Nanobody mutations against an Hsp20/alpha crystallin family protein

The target is an Hsp20/alpha crystallin family protein from Thermodesulfobacteriota: MARDWFWLSCRHEIDRLFDTLVHTAWGQAPGAAPAWSPAVDVVEEDDRYRIEMDLPGVETNDLNITAEPGALRIEGVRRRRLPGGGTRQHLSERPAGPFRRSFRLPSDADPNTVRARLRDGVLVVEIGKRG

The starting nanobody, numbered sequentially along its chain: QVQLVESGGGLVQAGGSLRLSCAASGITFRRYYMAWYRQDPGKQRALVARINNNGYTVYDDSVKGRFTISRDNAKNTVHLQMNSLKPEDTAVYYCNAENLLSDEEYWGQGTQVTVSS

Modelled complex:
């Protein structure tokens, strides 16, 4: 039972290297570098794995979830709100732009069972275990 | 106003081939998992083949090696190449589109495939 590697959550630069390896294995070129890295928790339950990711201000239409044997990629963009007339921005600390997290899944994770829900700025991805 | 429009069904002799096509509109196609389902009378729709948003494919065991699902993200189409057809492949085939972030699925109207012996 390979529980190795699915807890691996890389820092931004390591995420780019890991994502390159995953994209090469999937036959696709790596995407644009992410502008920020959402925080995640990974939980194992009796019959599933659950990933919870903080995505405040991200809409479902700006998310893309790809699940395949051994790999899960969650990517998207947090759009910067365009300033209206008469608006001056004095401080901008909230990250915006593209984001991407890639995870190596255990061999008993069944990518055909993946479901996701975004609510209150938290994305929950559930992945069932195969028998 | 999402629409999935199937084409390519019809009558074919056993051992023959058909290519089903599904044109999608009203969705951001490259984000969707696309699939073909079949329905026998009085039964629930059953998965035949699915292709994720990255091109990874899954097949029902009964069609592996005979059917191939593919997608063209530039044309917003998904296809099912059906080779070595058998009479038991006779069914109504439906195009399905699903993203993983909602309970909403979209379905085409279905296309009949009939394989005569």
């Amino acid at each position: 039972m390979a529980r190795d590697w699915f807890w691996l959550s890389c820092r931004h630069e390591i995420d780019r290297l890991f994502d390159t390896l995953v994209h090469t294995a999937w036959g696709q070129a790596p995407g644009a570098a992410p502008a920020w890295s959402p925080a995640v928790d990974v939980v194992e339950e009796d019959d599933r794995y659950r990933i919870e990711m903080d995505l405040p201000g991200v809409e479902t239409n700006d998310l893309n979830i790809t699940a395949e044997p051994g790999a899960l990629r969650i990517e998207g963009v947090r759009r910067r709100r365009l300033p209206g007339g008469g608006t001056r921005q004095h401080l901008s600390e909230r990250p915006a732009g593209p984001f991407r997290r890639s995870f190596r899944l255990p061999s008993d994770a069944d990518p055909n069972t993946v479901r996701a829900r975004l609510r209150d700025g938290v994305l929950v991805v559930e992945i069932g275990k195969r028998g | 106003q999402v629409q999935l429009v199937e084409s390519g069904g019809g009558l074919v002799q056993a051992g023959g081939s058909l290519r089903l096509s599904c044109a999608a509109s009203g969705i951001t196609f490259r984000r969707y998992y696309m699939a073909w389902y079949r329905q026998d009378p009085g039964k629930q729709r059953a998965l035949v083949a699915r292709i994720n948003n990255n091109g990874y494919t899954v097949y029902d065991d009964s069609v592996k090696g005979r059917f191939t699902i593919s997608r063209d993200n530039a044309k917003n189409t998904v296809h099912l190449q059906m080779n070595s057809l058998k009479p038991e492949d006779t069914a109504v085939y439906y195009c399905n589109a699903e993203n993983l972030l909602s309970d909403e699925e979209y379905w085409g109207q279905g296309t009949q495939v009939t394989v005569s012996s």

All structures and binding effects here are computed estimates, and none has been tested experimentally.

1. Which binds more strongly, T57A/L100I or the starting design? The variant is predicted to, and becomes the incumbent. In CDR2, A57 brushes target N112, where threonine had no steady contact. In CDR3, I100 keeps the backbone hydrogen bond with target A116 but gives up leucine's packing on I65 and V114. The binder's Y33 shifts its hydrogen bonding from the target backbone at I65 and A67 to V114. Neither mutation can be credited alone.

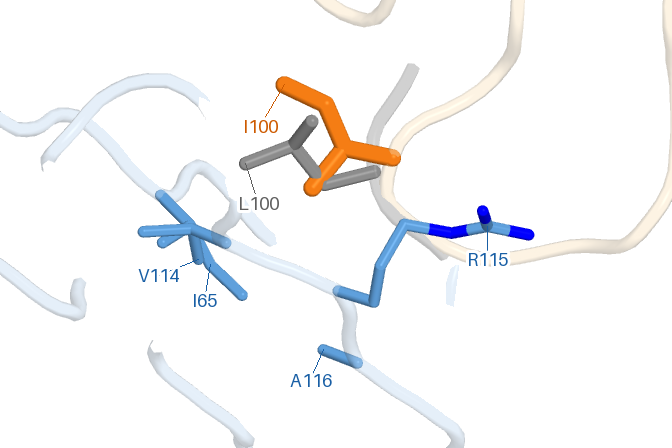
L100I beside target I65, V114, R115 and A116, with the old side chain gray, the new one orange and target residues blue. The close-ups each come from a single predicted structure, whose polar contacts are dashed; a bond that most other predictions lack is treated as absent in the text.

2. Is there any binding penalty from S102G? Yes, a large predicted one. This CDR3 serine hydrogen-bonds to target R117 through its backbone, and the glycine variant cannot be placed reliably. Glycine retains those backbone atoms, so added loop flexibility may be the cause.

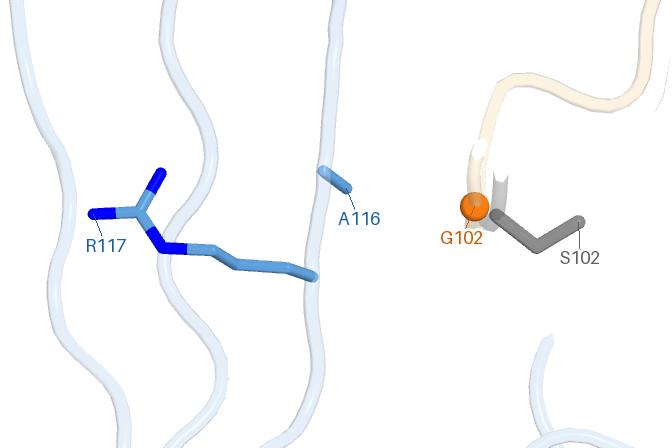
S102G with target A116 and R117.

3. Is binding up, down or flat after R50K/N54A? Up, by prediction, and both CDR2 mutations carry forward. R50 only grazed target N112, whereas K50 makes two hydrogen bonds with it, despite lying near the positive target R115. A54 gives up asparagine's packing on target T66 and hydrogen bond to E68. The new bonds may outweigh those losses, but the mutations are not tested separately.

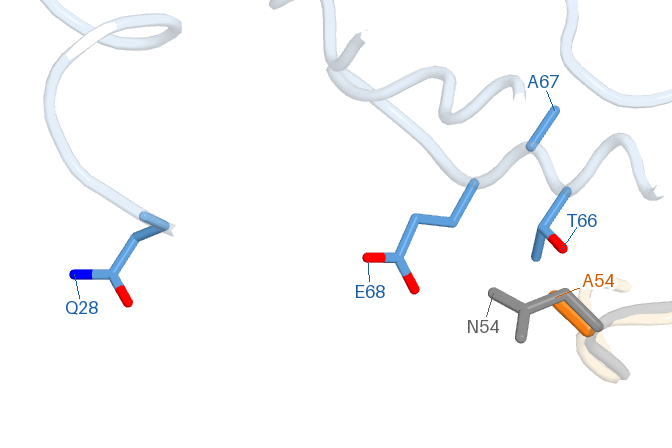
N54A with target T66, A67 and E68.

4. How does D103N alter recognition of the target? Predicted recognition worsens sharply. D103 in CDR3 forms a salt bridge with target R117, while the neutral asparagine merely skims R115. The binder's I100 and S102 also lose backbone bonds to R117. The negative charge probably anchors this loop beside the target's arginines.

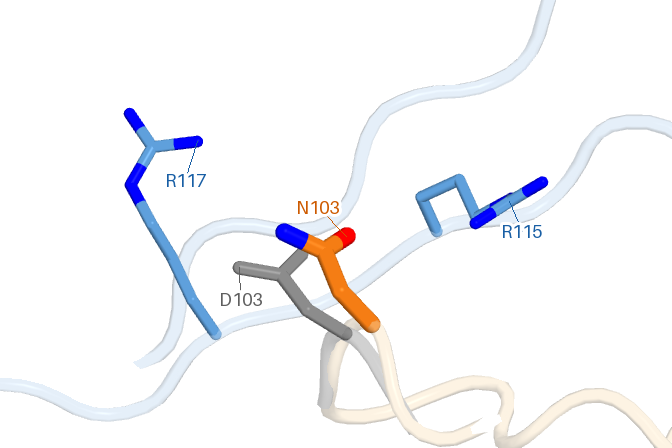
D103N with target R115 and R117.

5. Does N53D improve binding? No, it is expected to weaken it. N53 in CDR2 hydrogen-bonds to the backbone of target I65, and aspartate loses that bond, making only slight contact with I65 and T66. A likely reason is that an amide can donate hydrogen to a backbone carbonyl, while a carboxylate cannot. New bonds elsewhere do not compensate.

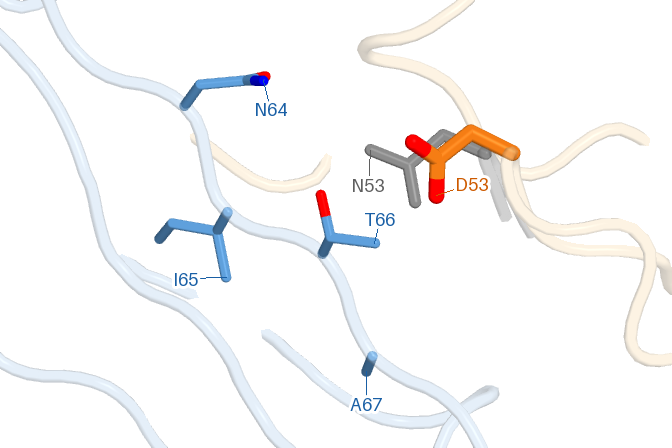
N53D with target N64, I65, T66 and A67.

6. What's the verdict on Y33Q? Unfavourable, with weaker predicted binding. Y33 in CDR1 packs against target N112, V114 and R115 and hydrogen-bonds to the V114 backbone. Glutamine preserves the bond but loses the packing, suggesting that the ring contributes something a polar tip cannot replace.

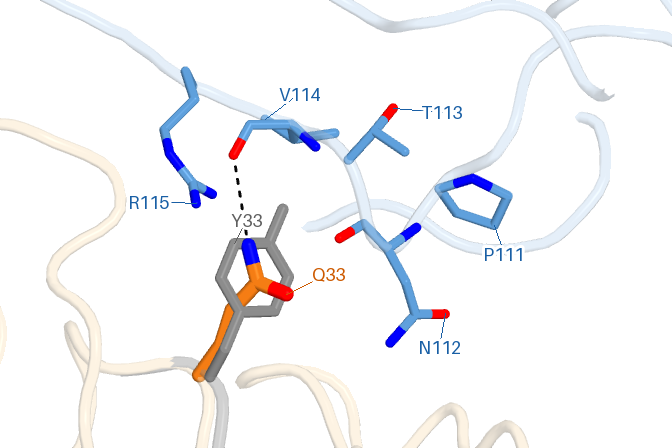
Y33Q with target P111, N112, T113, V114 and R115.

7. How does N53L rank against the incumbent? The incumbent is predicted to bind far more strongly. Leucine is close to asparagine in size, but its hydrocarbon side chain cannot bond to the target I65 backbone and scarcely reaches T66. As with aspartate, the missing hydrogen donor is a plausible cause.

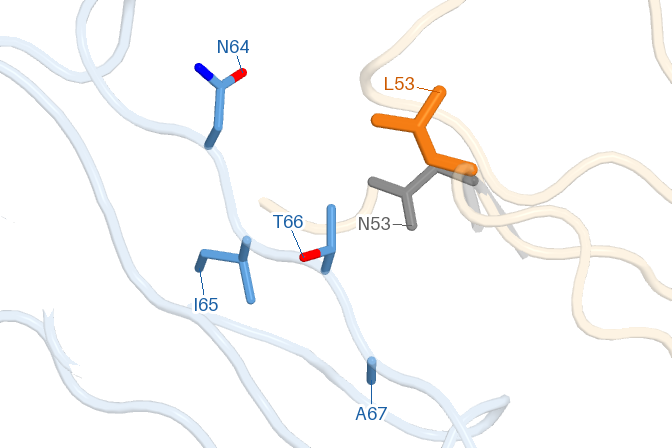
N53L with target N64, I65, T66 and A67.

8. Does Y33G/K50S carry a binding penalty? Yes, a heavy one in the model, with no dependable binding pose. Glycine removes the ring that lies against target N112, V114 and R115, and serine has much less reach toward N112 than lysine. Shrinking both probably leaves this patch unsupported, though their shares of the loss are unknown.

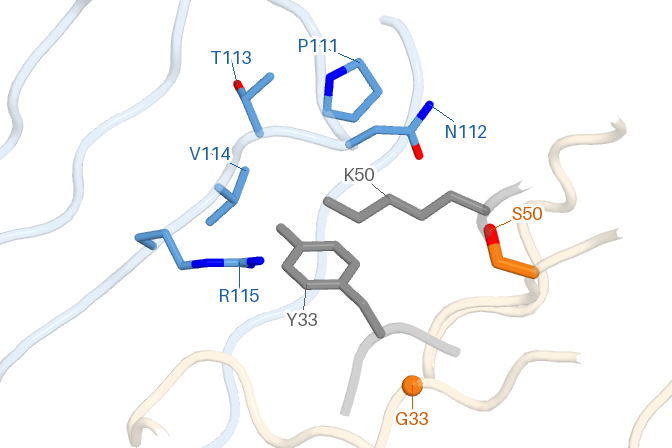
Y33G/K50S with target P111, N112, T113, V114 and R115.

9. Does V58N send binding up, down or leave it flat? Predicted binding goes up, and N58 joins the incumbent. Valine at this CDR2 position only packs on target N112, while asparagine both packs and hydrogen-bonds, an apparently better match for a polar neighbour. The binder's N52 also gains a bond to N112, and its Y56 one to target R130.

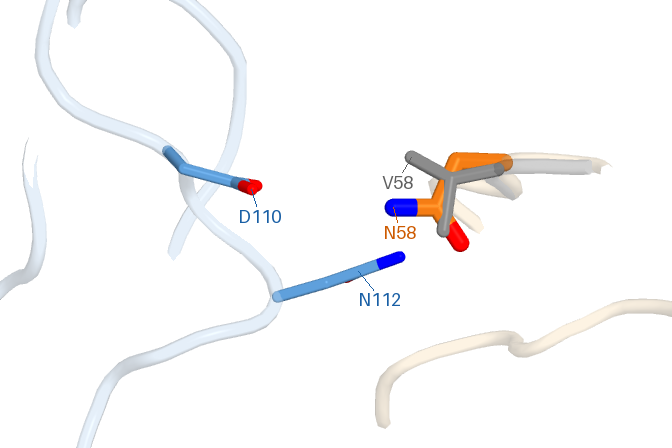
V58N with target D110 and N112.

10. How does Y33F/K50L change recognition? It becomes much worse in the prediction. F33 still packs on target N112 but, lacking the hydroxyl, loses the bond to the V114 backbone, along with the packing there. L50 rests against N112 without either of lysine's hydrogen bonds. Together they suggest that hydrophobic contact alone does not satisfy this polar patch.

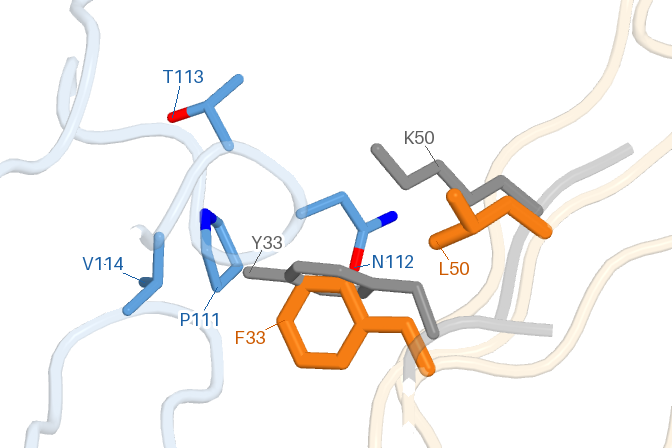
Y33F/K50L with target P111, N112, T113 and V114.

11. Does N52Q/Y56H improve binding? No, modelled binding is far worse, and the pose is uncertain. In the incumbent's CDR2, N52 bonds to target N112 and the A67 backbone. Y56 packs on target P69, P111 and N112 and bonds to N112 and R130. A longer amide and a smaller ring could each upset this fit.

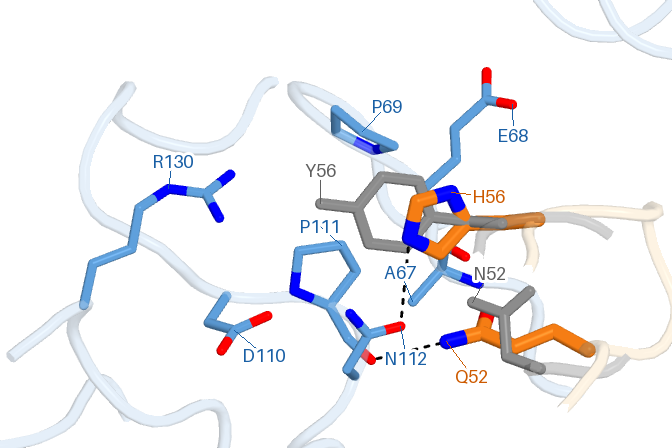
N52Q/Y56H with target A67, P69, P111, N112 and R130.

12. What's the verdict on Y56K? Strongly unfavourable for predicted binding. Lysine keeps the packing on target P69 and its own backbone bond to N112, but loses the packing on P111 and N112 and the bond to R130. The binder's K50 also loses both bonds to N112. A flexible, positive chain seems a poor substitute for a ring between prolines and near an arginine.

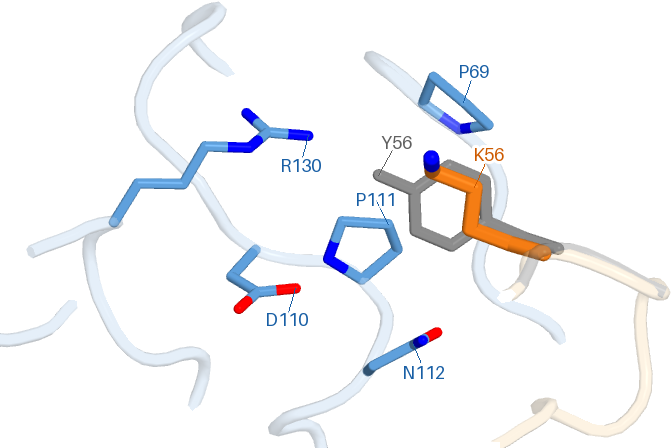
Y56K with target P69, P111, N112 and R130.

13. Which is the stronger binder, K50H or the incumbent? The incumbent appears stronger in the model. Histidine packs on target N112 but makes neither of lysine's hydrogen bonds, and the binder's Y56 loses its bonds to target N112 and R130. Lysine's length and flexibility may be what let it reach the N112 backbone.

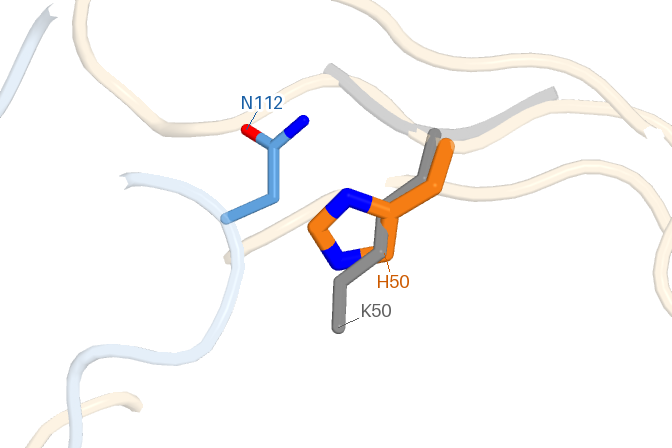
K50H with target N112.

14. Is there any binding penalty from L101Y? None; it's a predicted bonus, and Y101 is kept. Like leucine, the CDR3 tyrosine packs on target T60, L63, I65 and A116, and it adds a hydrogen bond to the I65 backbone. This probably suits a largely hydrophobic patch with an accessible backbone edge. The binder's R31 also shifts from target N61 to the T60 and L63 backbone.

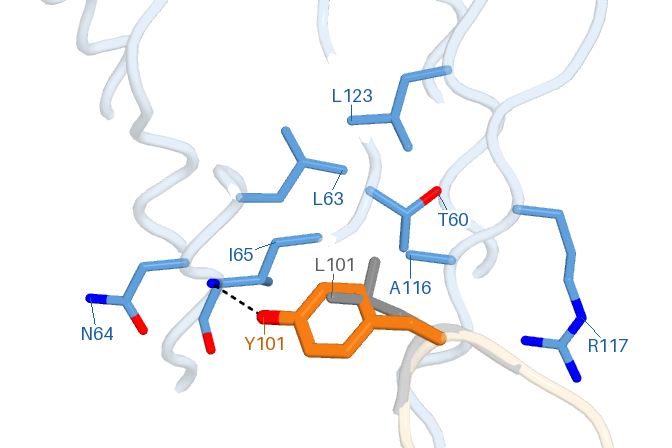
L101Y with target T60, L63, I65 and A116.

15. Is binding up, down or flat after Y33W? Down steeply, according to the model. Tryptophan packs on target V114 but loses the bond to its backbone and the packing on N112. The binder's K50 and N52 each lose a bond to N112 too, so the larger ring may be disturbing its neighbours.

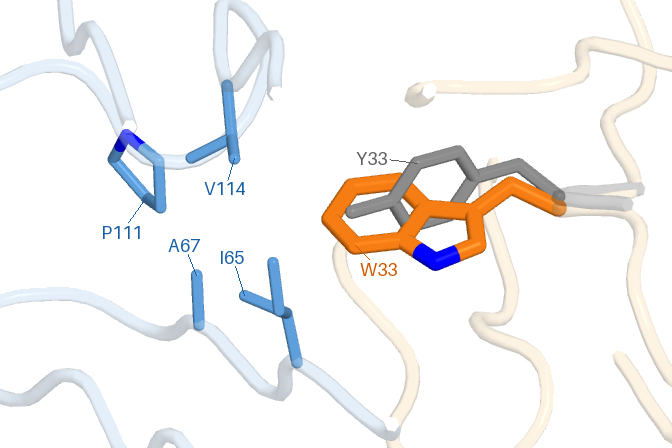
Y33W with target I65, A67, P111 and V114, the old binder laid onto the new pose.

16. What does N52I/A57H do to recognition? Computed recognition deteriorates greatly, and no trustworthy pose emerges. Isoleucine cannot make asparagine's side-chain bonds to target N112 and the A67 backbone, while histidine adds bulk where alanine only brushed N112. Either change could be responsible.

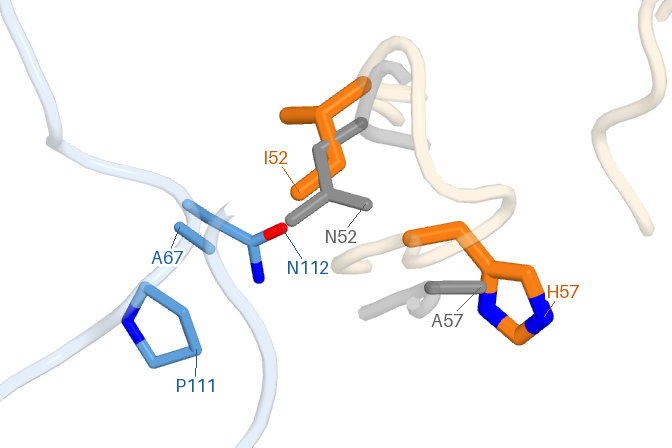
N52I/A57H with target A67, P111 and N112.

17. Does Y56F improve binding? No, it is predicted to make binding far worse, leaving the binder without a reliable placement. Phenylalanine keeps the ring that tyrosine lays against target P69, P111 and N112, but lacks the hydroxyl that presumably bonds to R130. That group appears important, although one lost bond may not explain so large a drop.

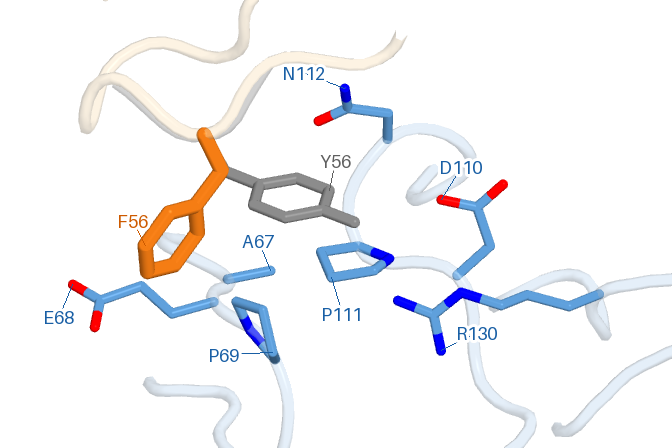
Y56F with target P69, P111, N112 and R130, the variant laid onto the earlier design's pose.

The best design is the incumbent from step 14, carrying R50K/N54A/T57A/V58N/L100I/L101Y. It has a confidently modelled interface and is predicted to bind far better than the start.

Its sequence is: QVQLVESGGGLVQAGGSLRLSCAASGITFRRYYMAWYRQDPGKQRALVAKINNAGYANYDDSVKGRFTISRDNAKNTVHLQMNSLKPEDTAVYYCNAENIYSDEEYWGQGTQVTVSS

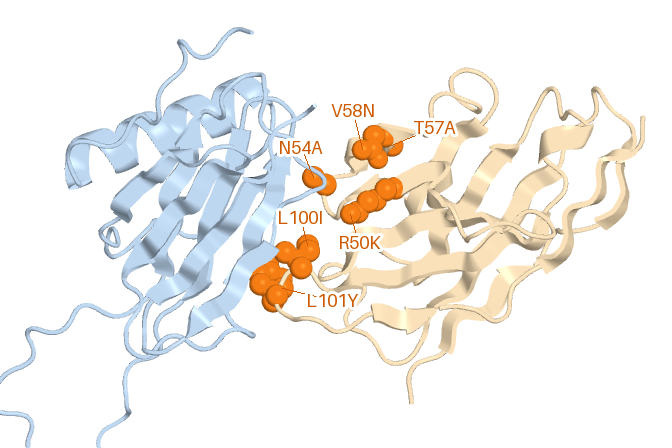
The final complex, with the target pale blue, the binder pale orange and side chains that differ from the start as orange spheres.

The predictions favour a binder that surrounds target N112 with hydrogen-bonding partners: lysine at 50 and asparagine at 52 and 58, although 52 is only ever changed alongside another position. They favour tyrosine at 33 and 56, where ring packing comes with a bond to the target V114 backbone or to R130.

Along the target's T60 to I65 stretch, the preferred binder residues are asparagine at 53 and tyrosine at 101, both bonding to the I65 backbone. The binder's R31 also contacts this stretch but is never varied. By target R115 and R117, the models favour a negative aspartate at binder position 103, with serine at 102 and backbone bonds from I100.

The predictions argue against glycine at 102, a neutral amide at 103, aspartate or leucine at 53, histidine at 50, and every replacement tried for Y33 or Y56. Above all, they discourage trading these hydrogen bonds for hydrophobic contact alone.